Engineer: The target is a PqqD family protein from Bacteroidaceae.

Target sequence: MKKQFNLLDTVPVCAEIVRTEWEDECAVLILPRFRKAWMQRWLVPKALSREVRIPLEEHGSAVWRLVDGHRTVGEIIGLMEPHFGADKNYASRVAAYIVQLQRDGFIRLLARKEGEDV

Starting minibinder: MSEEELYRKARRIVRRYKKTKDKEEFKRLAKEAGGGREFVRIIRRYSLDISDEILRELLELLKELAQ

A model of the two together, with the target as the first chain:
């Protein structure tokens, strides 16, 4: 049975393996090349592992700046409204972007009210 | 190909499609870049910085490529 979560009430937090550098207003995410736990255990010589640099674009970086472990997804969406002007679908687009960040392992979504990890 | 290289190539491929609107070229280039799930992930991560129309077109083309 699938749990019913309201995405808007979840709180995104940056994954611990992600380090952030800023080039002007655009974030660059820096991660280990081998990000899965089994890869870390099996590929032990870290001197041979290169970091991966993943640049975010202007709007994606604006969302990233708002991910602080205290704001809900709904709060982040509200704060993004000025960036999109007349785009009536911006809220769903921002929500989908945040879900994609979670799927990529760049953030975790916390169920603040229930204390469950989503 | 590294995730960073794929990201840069995906940006270039999308920019080219915005200019040419050549669906067959886009599918060919996306397939050459490794096509499929990883490419979709990158397009979705880039999605806030392209128009909703273009995003829908690209995702449809990538679905066609996956078949």
């Amino acid at each position: 049975m699938k749990k019913q979560f309201n995405l808007l009430d979840t709180v995104p937090v940056c994954a611990e393996i992600v380090r952030t550098e800023w080039e002007d207003e655009c974030a660059v995410l820096i991660l280990p090349r081998f990000r899965k736990a089994w890869m870390q255990r099996w590929l032990v010589p870290k001197a041979l592992s290169r970091e991966v640099r993943i640049p975010l674009e202007e709007h994606g970086s604006a969302v990233w700046r708002l991910v602080d472990g205290h704001r809900t997804v709904g709060e982040i969406i509200g704060l993004m409204e000025p960036h999109f002007g007349a785009d009536k679908n911006y809220a769903s687009r921002v929500a989908a972007y945040i879900v994609q960040l979670q799927r990529d392992g760049f953030i975790r979504l916390l169920a603040r009210k229930e204390g469950e990890d989503v | 190909m590294s995730e960073e290289e794929l990201y840069r190539k995906a940006r270039r491929i999308v920019r080219r499609y915005k200019k040419t609107k050549d669906k067959e070229e886009f599918k060919r280039l996306a397939k050459e870049a490794g096509g499929g799930r990883e490419f979709v992930r990158i397009i979705r991560r880039y999605s806030l910085d392209i128009s909703d129309e273009i995003l829908r077109e690209l995702l449809e083309l990538l679905k066609e490529l996956a078949q």

Analyst: Every structure and outcome here comes from computer prediction, with nothing measured in an assay.

Engineer: What does S47K do to the binder?

Analyst: Predicted affinity is lower. S47, in helix 3, hydrogen-bonds through its backbone to target R93, and the lysine mutant has no reliable placement. A positive charge near that arginine may be unwelcome.

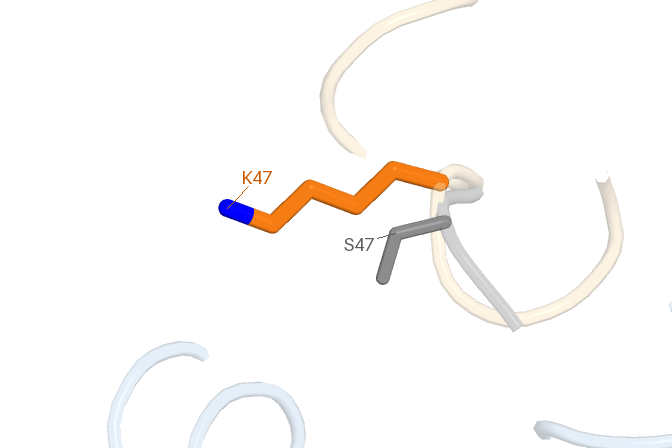
S47K, with the old side chain gray and the new one orange; target residues, blue in close-ups, are too distant to appear here. In every panel, a dashed line is a polar contact in that particular model; the text counts only contacts that most of the models share.

Engineer: And Y7F, in helix 1?

Analyst: Predicted affinity is essentially unchanged, so we keep the starting design. Phenylalanine still rests against target P55 but loses the hydrogen bonds to P55 and E57. Binder Y46 picks up a bond to the P55 backbone, which may compensate.

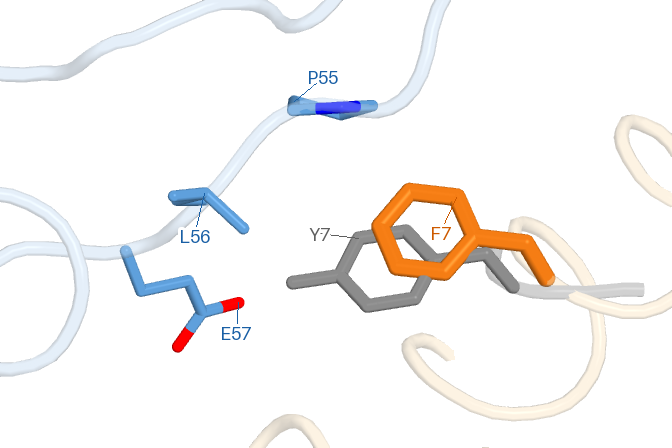
Y7F beside target P55, L56 and E57.

Engineer: What about L48F?

Analyst: It lowers predicted affinity. Binder L48 nestles among target H59, F84, R93, V94 and Y97. The mutant's position is uncertain, but a rigid ring may suit this largely hydrophobic pocket less well than leucine.

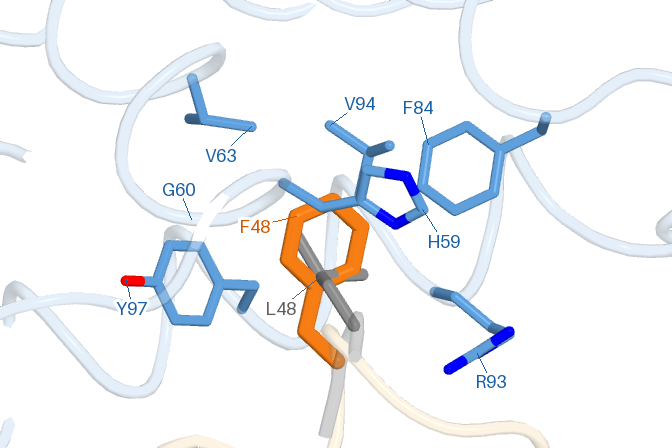
L48F among target H59, F84, R93, V94 and Y97.

Engineer: Suppose we combine E3S, E4D, D49G and I50F.

Analyst: Predicted affinity falls, and no dependable complex emerges. Originally, binder E3 pairs with target R35, E4 touches R53, D49 hydrogen-bonds to H59, and the I50 backbone bonds to R93. Any of these replacements could be responsible.

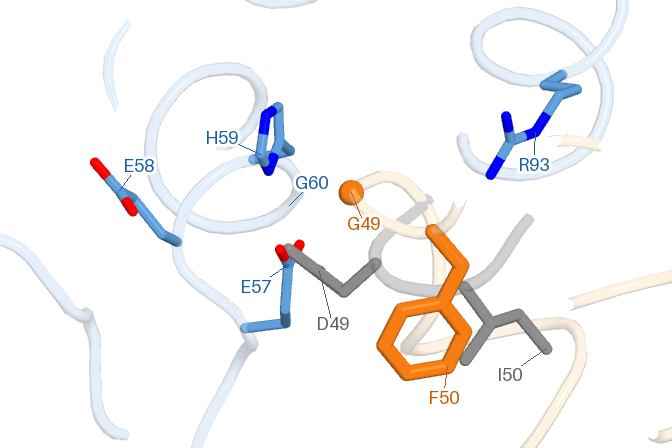
D49G and I50F with target E57, H59 and R93.

Engineer: How do E3D, R45L and D52P fare together?

Analyst: Predicted affinity is much higher, and this mutant becomes the current lead. Binder position 45 trades a salt bridge with target D104 for packing against L56, keeps touching F106, and gains a backbone bond to Y97. Leucine plausibly suits that greasy patch. D3 touches target V52 instead of pairing with R35, while P52 keeps the contact with R93. Binder Y46 also engages P55 and L56, as Y7 shifts to I54. No replacement can take sole credit.

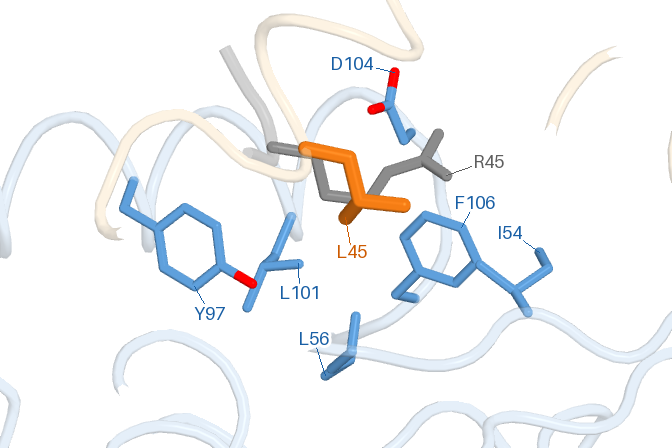
R45L near target L56, Y97, D104 and F106.

Engineer: What happens with D49A on the current lead?

Analyst: The result is lower predicted affinity. Binder D49 sits near the like-charged target E57, but hydrogen-bonds to H59 and the backbone from E58 to G60. Alanine only touches E57, and binder R11 loses its salt bridge there. In this setting, those losses seem to outweigh any relief from repulsion.

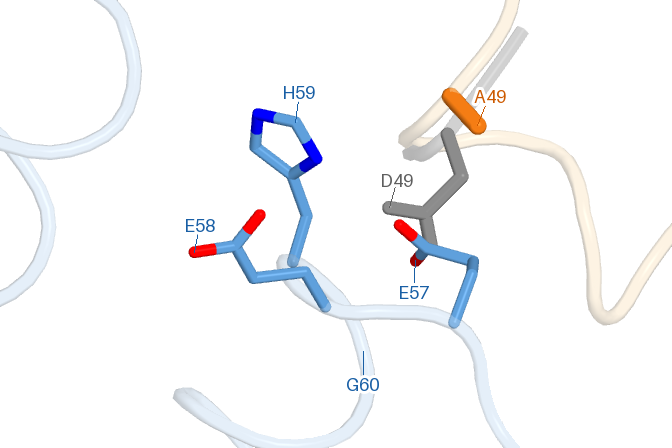
D49A beside target E57, E58, H59 and G60.

Engineer: And R11K, V40L, L45R and P52D?

Analyst: Predicted affinity drops sharply, with no trustworthy pose. The mutant undoes two recent replacements, including the leucine against target L56 and F106, and alters the partner of target E57. Binder V40 has no stable contact to lose. Losing the leucine may matter, but it isn't isolated.

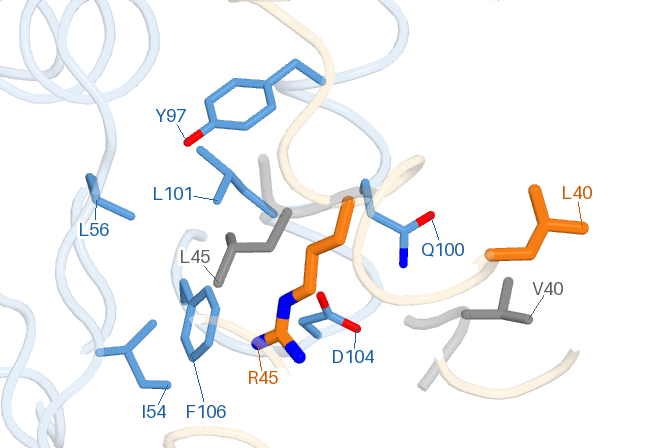
L45R and V40L with target L56, Y97, D104 and F106.

Engineer: What does I50V do?

Analyst: It leaves predicted affinity about level, so the current lead stays. This binder loop residue bonds to target R93 through its backbone, which valine does too. Elsewhere, binder R8 gains a salt bridge with target E23, while R11 loses its own with E57.

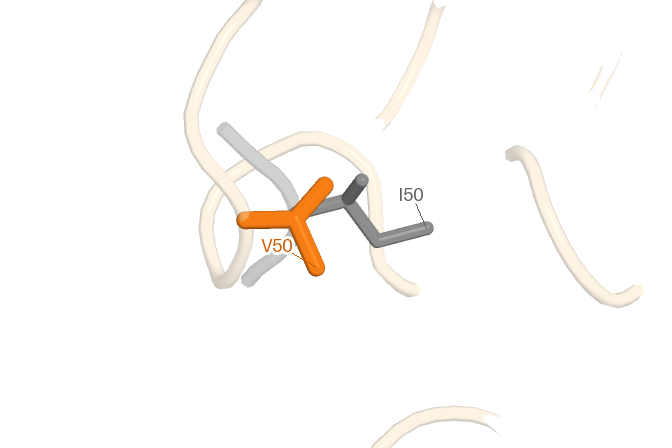
I50V, with no target residue close enough to show.

Engineer: And L48K?

Analyst: Predicted affinity is far lower. Leucine lies against target F84, R93, V94 and Y97, whereas the lysine mutant cannot be placed with confidence. Burying a positive charge beside an arginine is probably costly.

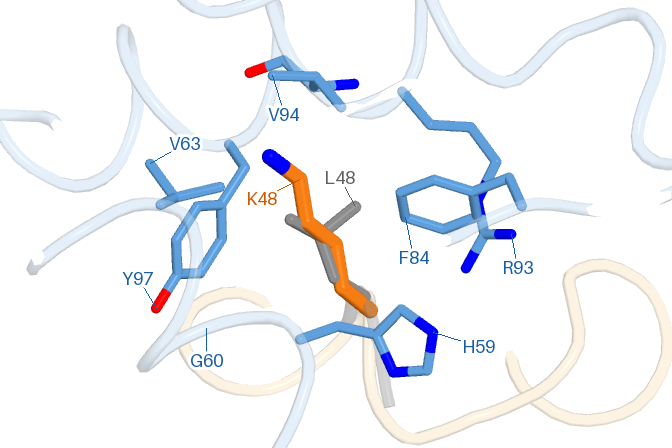
L48K overlaid on the earlier design's pose, among target F84, R93, V94 and Y97.

Engineer: How about E4D, R11G, R41H and L45V?

Analyst: Together they cut predicted affinity heavily and leave the binding mode unresolved. Binder E4 only grazes the target, but R11 pairs with target E57, R41 touches D104, and L45 covers L56 and F106. Shorter side chains may fail to reach these partners.

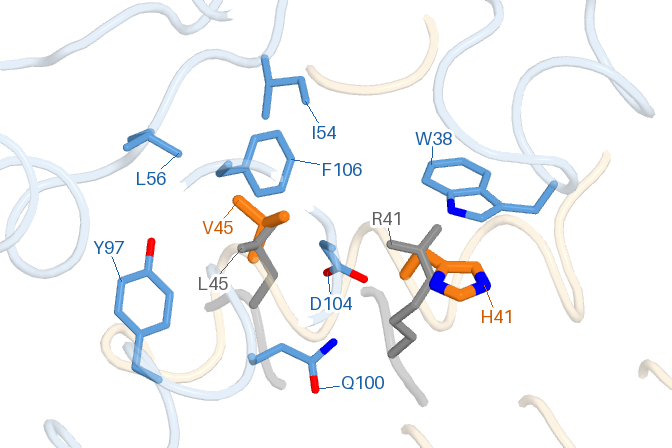
L45V and R41H with target L56, D104 and F106.

Engineer: What about L45T, D49E and I50R?

Analyst: Predicted affinity is much lower, without a credible pose. Threonine offers less hydrophobic surface to target L56 and F106, glutamate lengthens the side chain bonded to H59, and arginine adds positive charge near R93. Their effects can't be separated.

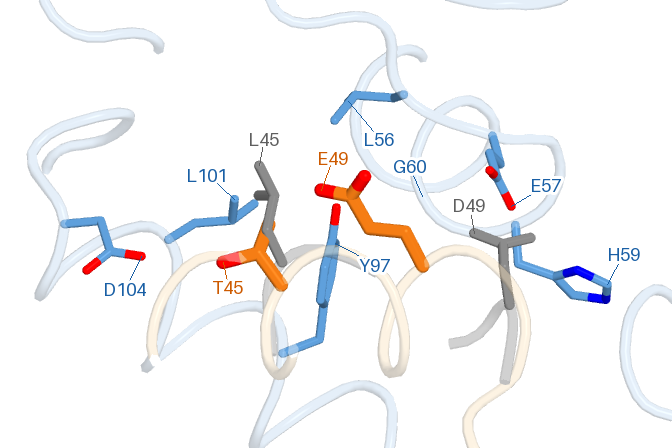
D49E and L45T overlaid on the earlier design's pose, near target L56, E57, H59 and Y97.

Engineer: And R11F, L45T, L48F and D49E?

Analyst: Predicted affinity goes down, and the binder shifts. F11 touches target L56 and E57 but cannot form arginine's salt bridge. T45 leaves L56 and F106 for Q100. F48 does occupy the pocket, and E49 keeps bonds to H59 but loses those to E58 and G60. So the ring can fit, though this arrangement seemingly gives up more than it gains.

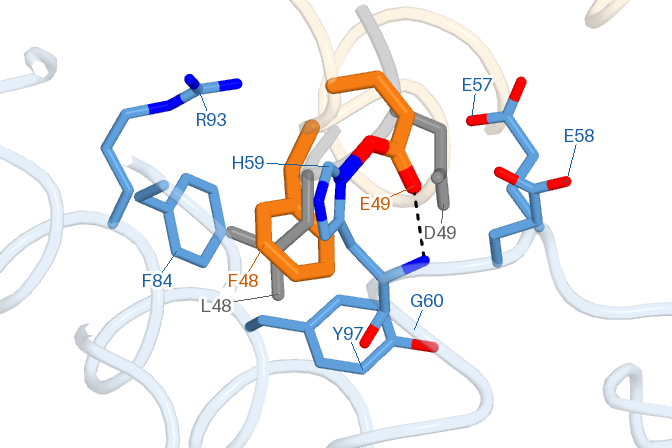
L48F and D49E among target E57, H59, F84, R93 and Y97.

Engineer: What comes of R15K, S47Q, D49A and L58I?

Analyst: This mutant has higher predicted affinity and becomes the current lead. Q47 keeps the backbone bond to target R93 and adds packing against A96 and Y97. Binder positions 15 and 58 make no lasting contact before or after. A49 again gives up aspartate's hydrogen bonds. Since D49A alone was unfavorable, its companions presumably compensate, with glutamine the visible candidate.

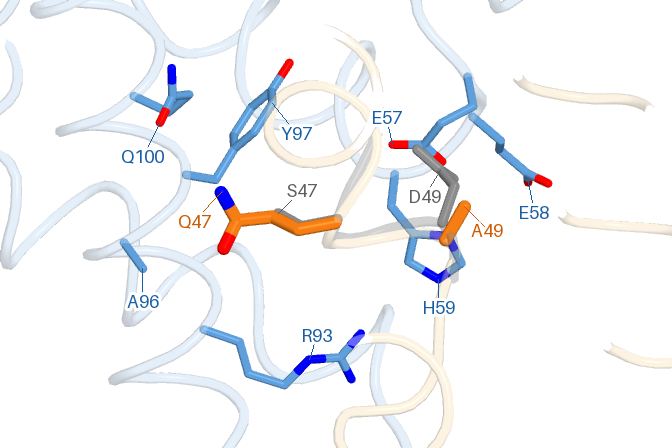
D49A and S47Q with target E57, H59, R93, A96 and Y97.

Engineer: What does I50V do in this background?

Analyst: Predicted affinity rises greatly, making this mutant the current lead. The backbone bond to target R93 persists. Binder R8 pairs with target E23, and R11 reaches L56 and E57, while R44 leaves Q100 and Q47 lets go of R93 and A96. Valine's own contact doesn't explain the gain. It may let the binder settle differently here, given that the same replacement was neutral earlier.

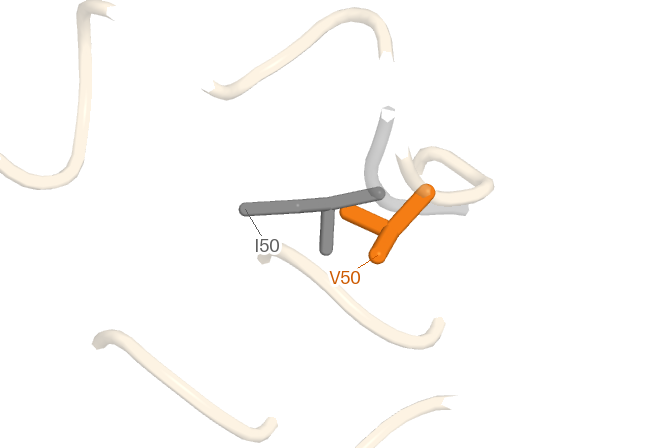
I50V, with no target residue near enough to draw.

Engineer: And L45V, Y46L, A49G and P52R?

Analyst: They bring a steep fall in predicted affinity, and the complex is uncertain. In the current lead, L45 meets target L56 and F106, Y46 bonds to the P55 backbone, A49 touches E57, and P52 touches R93. The mutant trims that packing, removes the tyrosine hydroxyl and adds a positive charge near R93, all plausible liabilities.

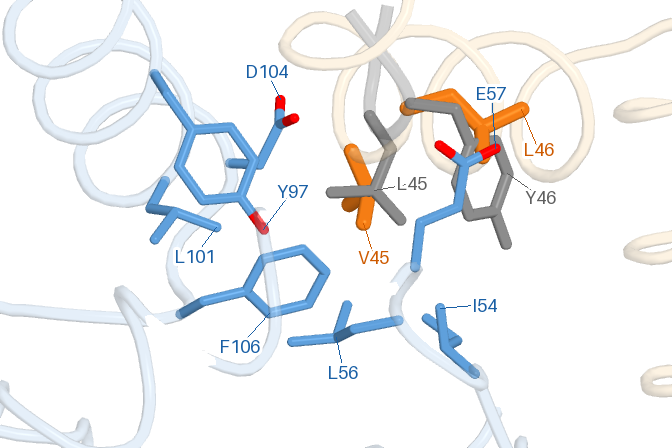
L45V and Y46L near target L56, E57 and F106.

Engineer: How do Y7L, R41K and Y46F fare?

Analyst: Predicted affinity is far lower. L7 keeps target I54 but loses P55, and K41 fails to hold arginine's salt bridge with D104. F46 loses the P55 hydrogen bond and L56 packing, only brushing E57. Binder R8 also releases target E23. Modest chemical changes apparently add up.

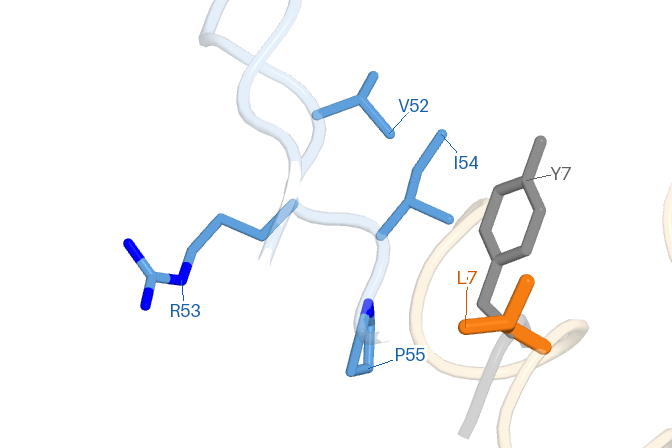
Y7L beside target R53, I54 and P55.

Engineer: What about D3E, Y7F and A49Y?

Analyst: Predicted affinity declines steeply, with no convincing placement. In the current lead, D3 pairs with target R33, Y7 lies on I54 and P55, and A49 touches E57. Y7F was neutral in the starting design, so crowding from tyrosine at 49 is a suspect, though unproven.

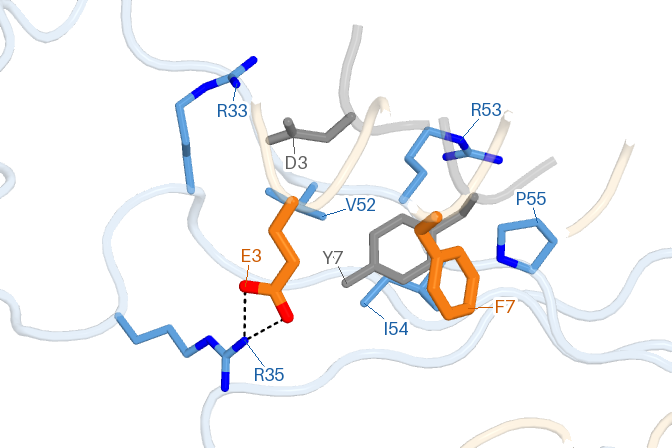
Y7F and D3E with target R33, R35, I54 and P55.

Engineer: Which design is best overall?

Analyst: The one carrying E3D, R15K, R45L, S47Q, D49A, I50V, D52P and L58I. Its interface is confidently modelled, and its predicted affinity is much higher than at the start.

Its sequence: MSDEELYRKARRIVKRYKKTKDKEEFKRLAKEAGGGREFVRIIRLYQLAVSPEILREILELLKELAQ

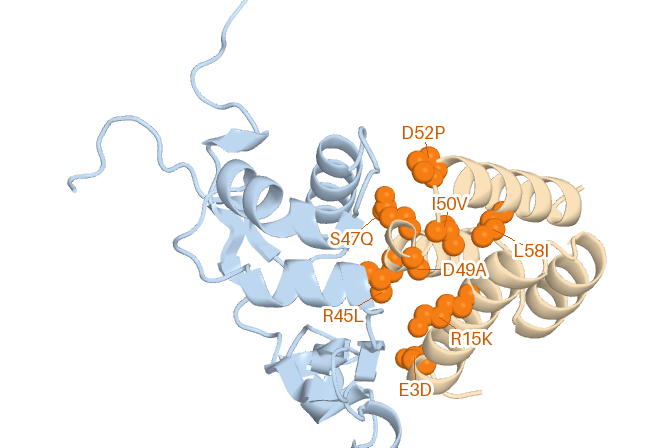
The final complex, with the target pale blue, the binder pale orange, and side chains that differ from the start as orange spheres.

Engineer: What does this target want from a binder?

Analyst: The predictions favor a hydrophobic center on helix 3, with leucine at 48 against target F84, R93 and Y97, and leucine at 45 against L56 and F106. Around it, they favor tyrosines at 7 and 46 along target I54 to E57, glutamine at 47 against Y97, and proline at 52 against R93. Alanine at 49 and valine at 50 help form the best design, but their value depends on the background.

At the rim, the favored design pairs binder D3 with target R33, E4 with R53, R8 with E23, K15 with E58 and R41 with D104, while R11 bonds to the L56 backbone. Many of these preferences rest on combined replacements or modelled contacts alone.

The predictions argue against lysine at 47 or 48, phenylalanine at 48 and, less directly, shrinking L45 or stripping the hydroxyl from Y46.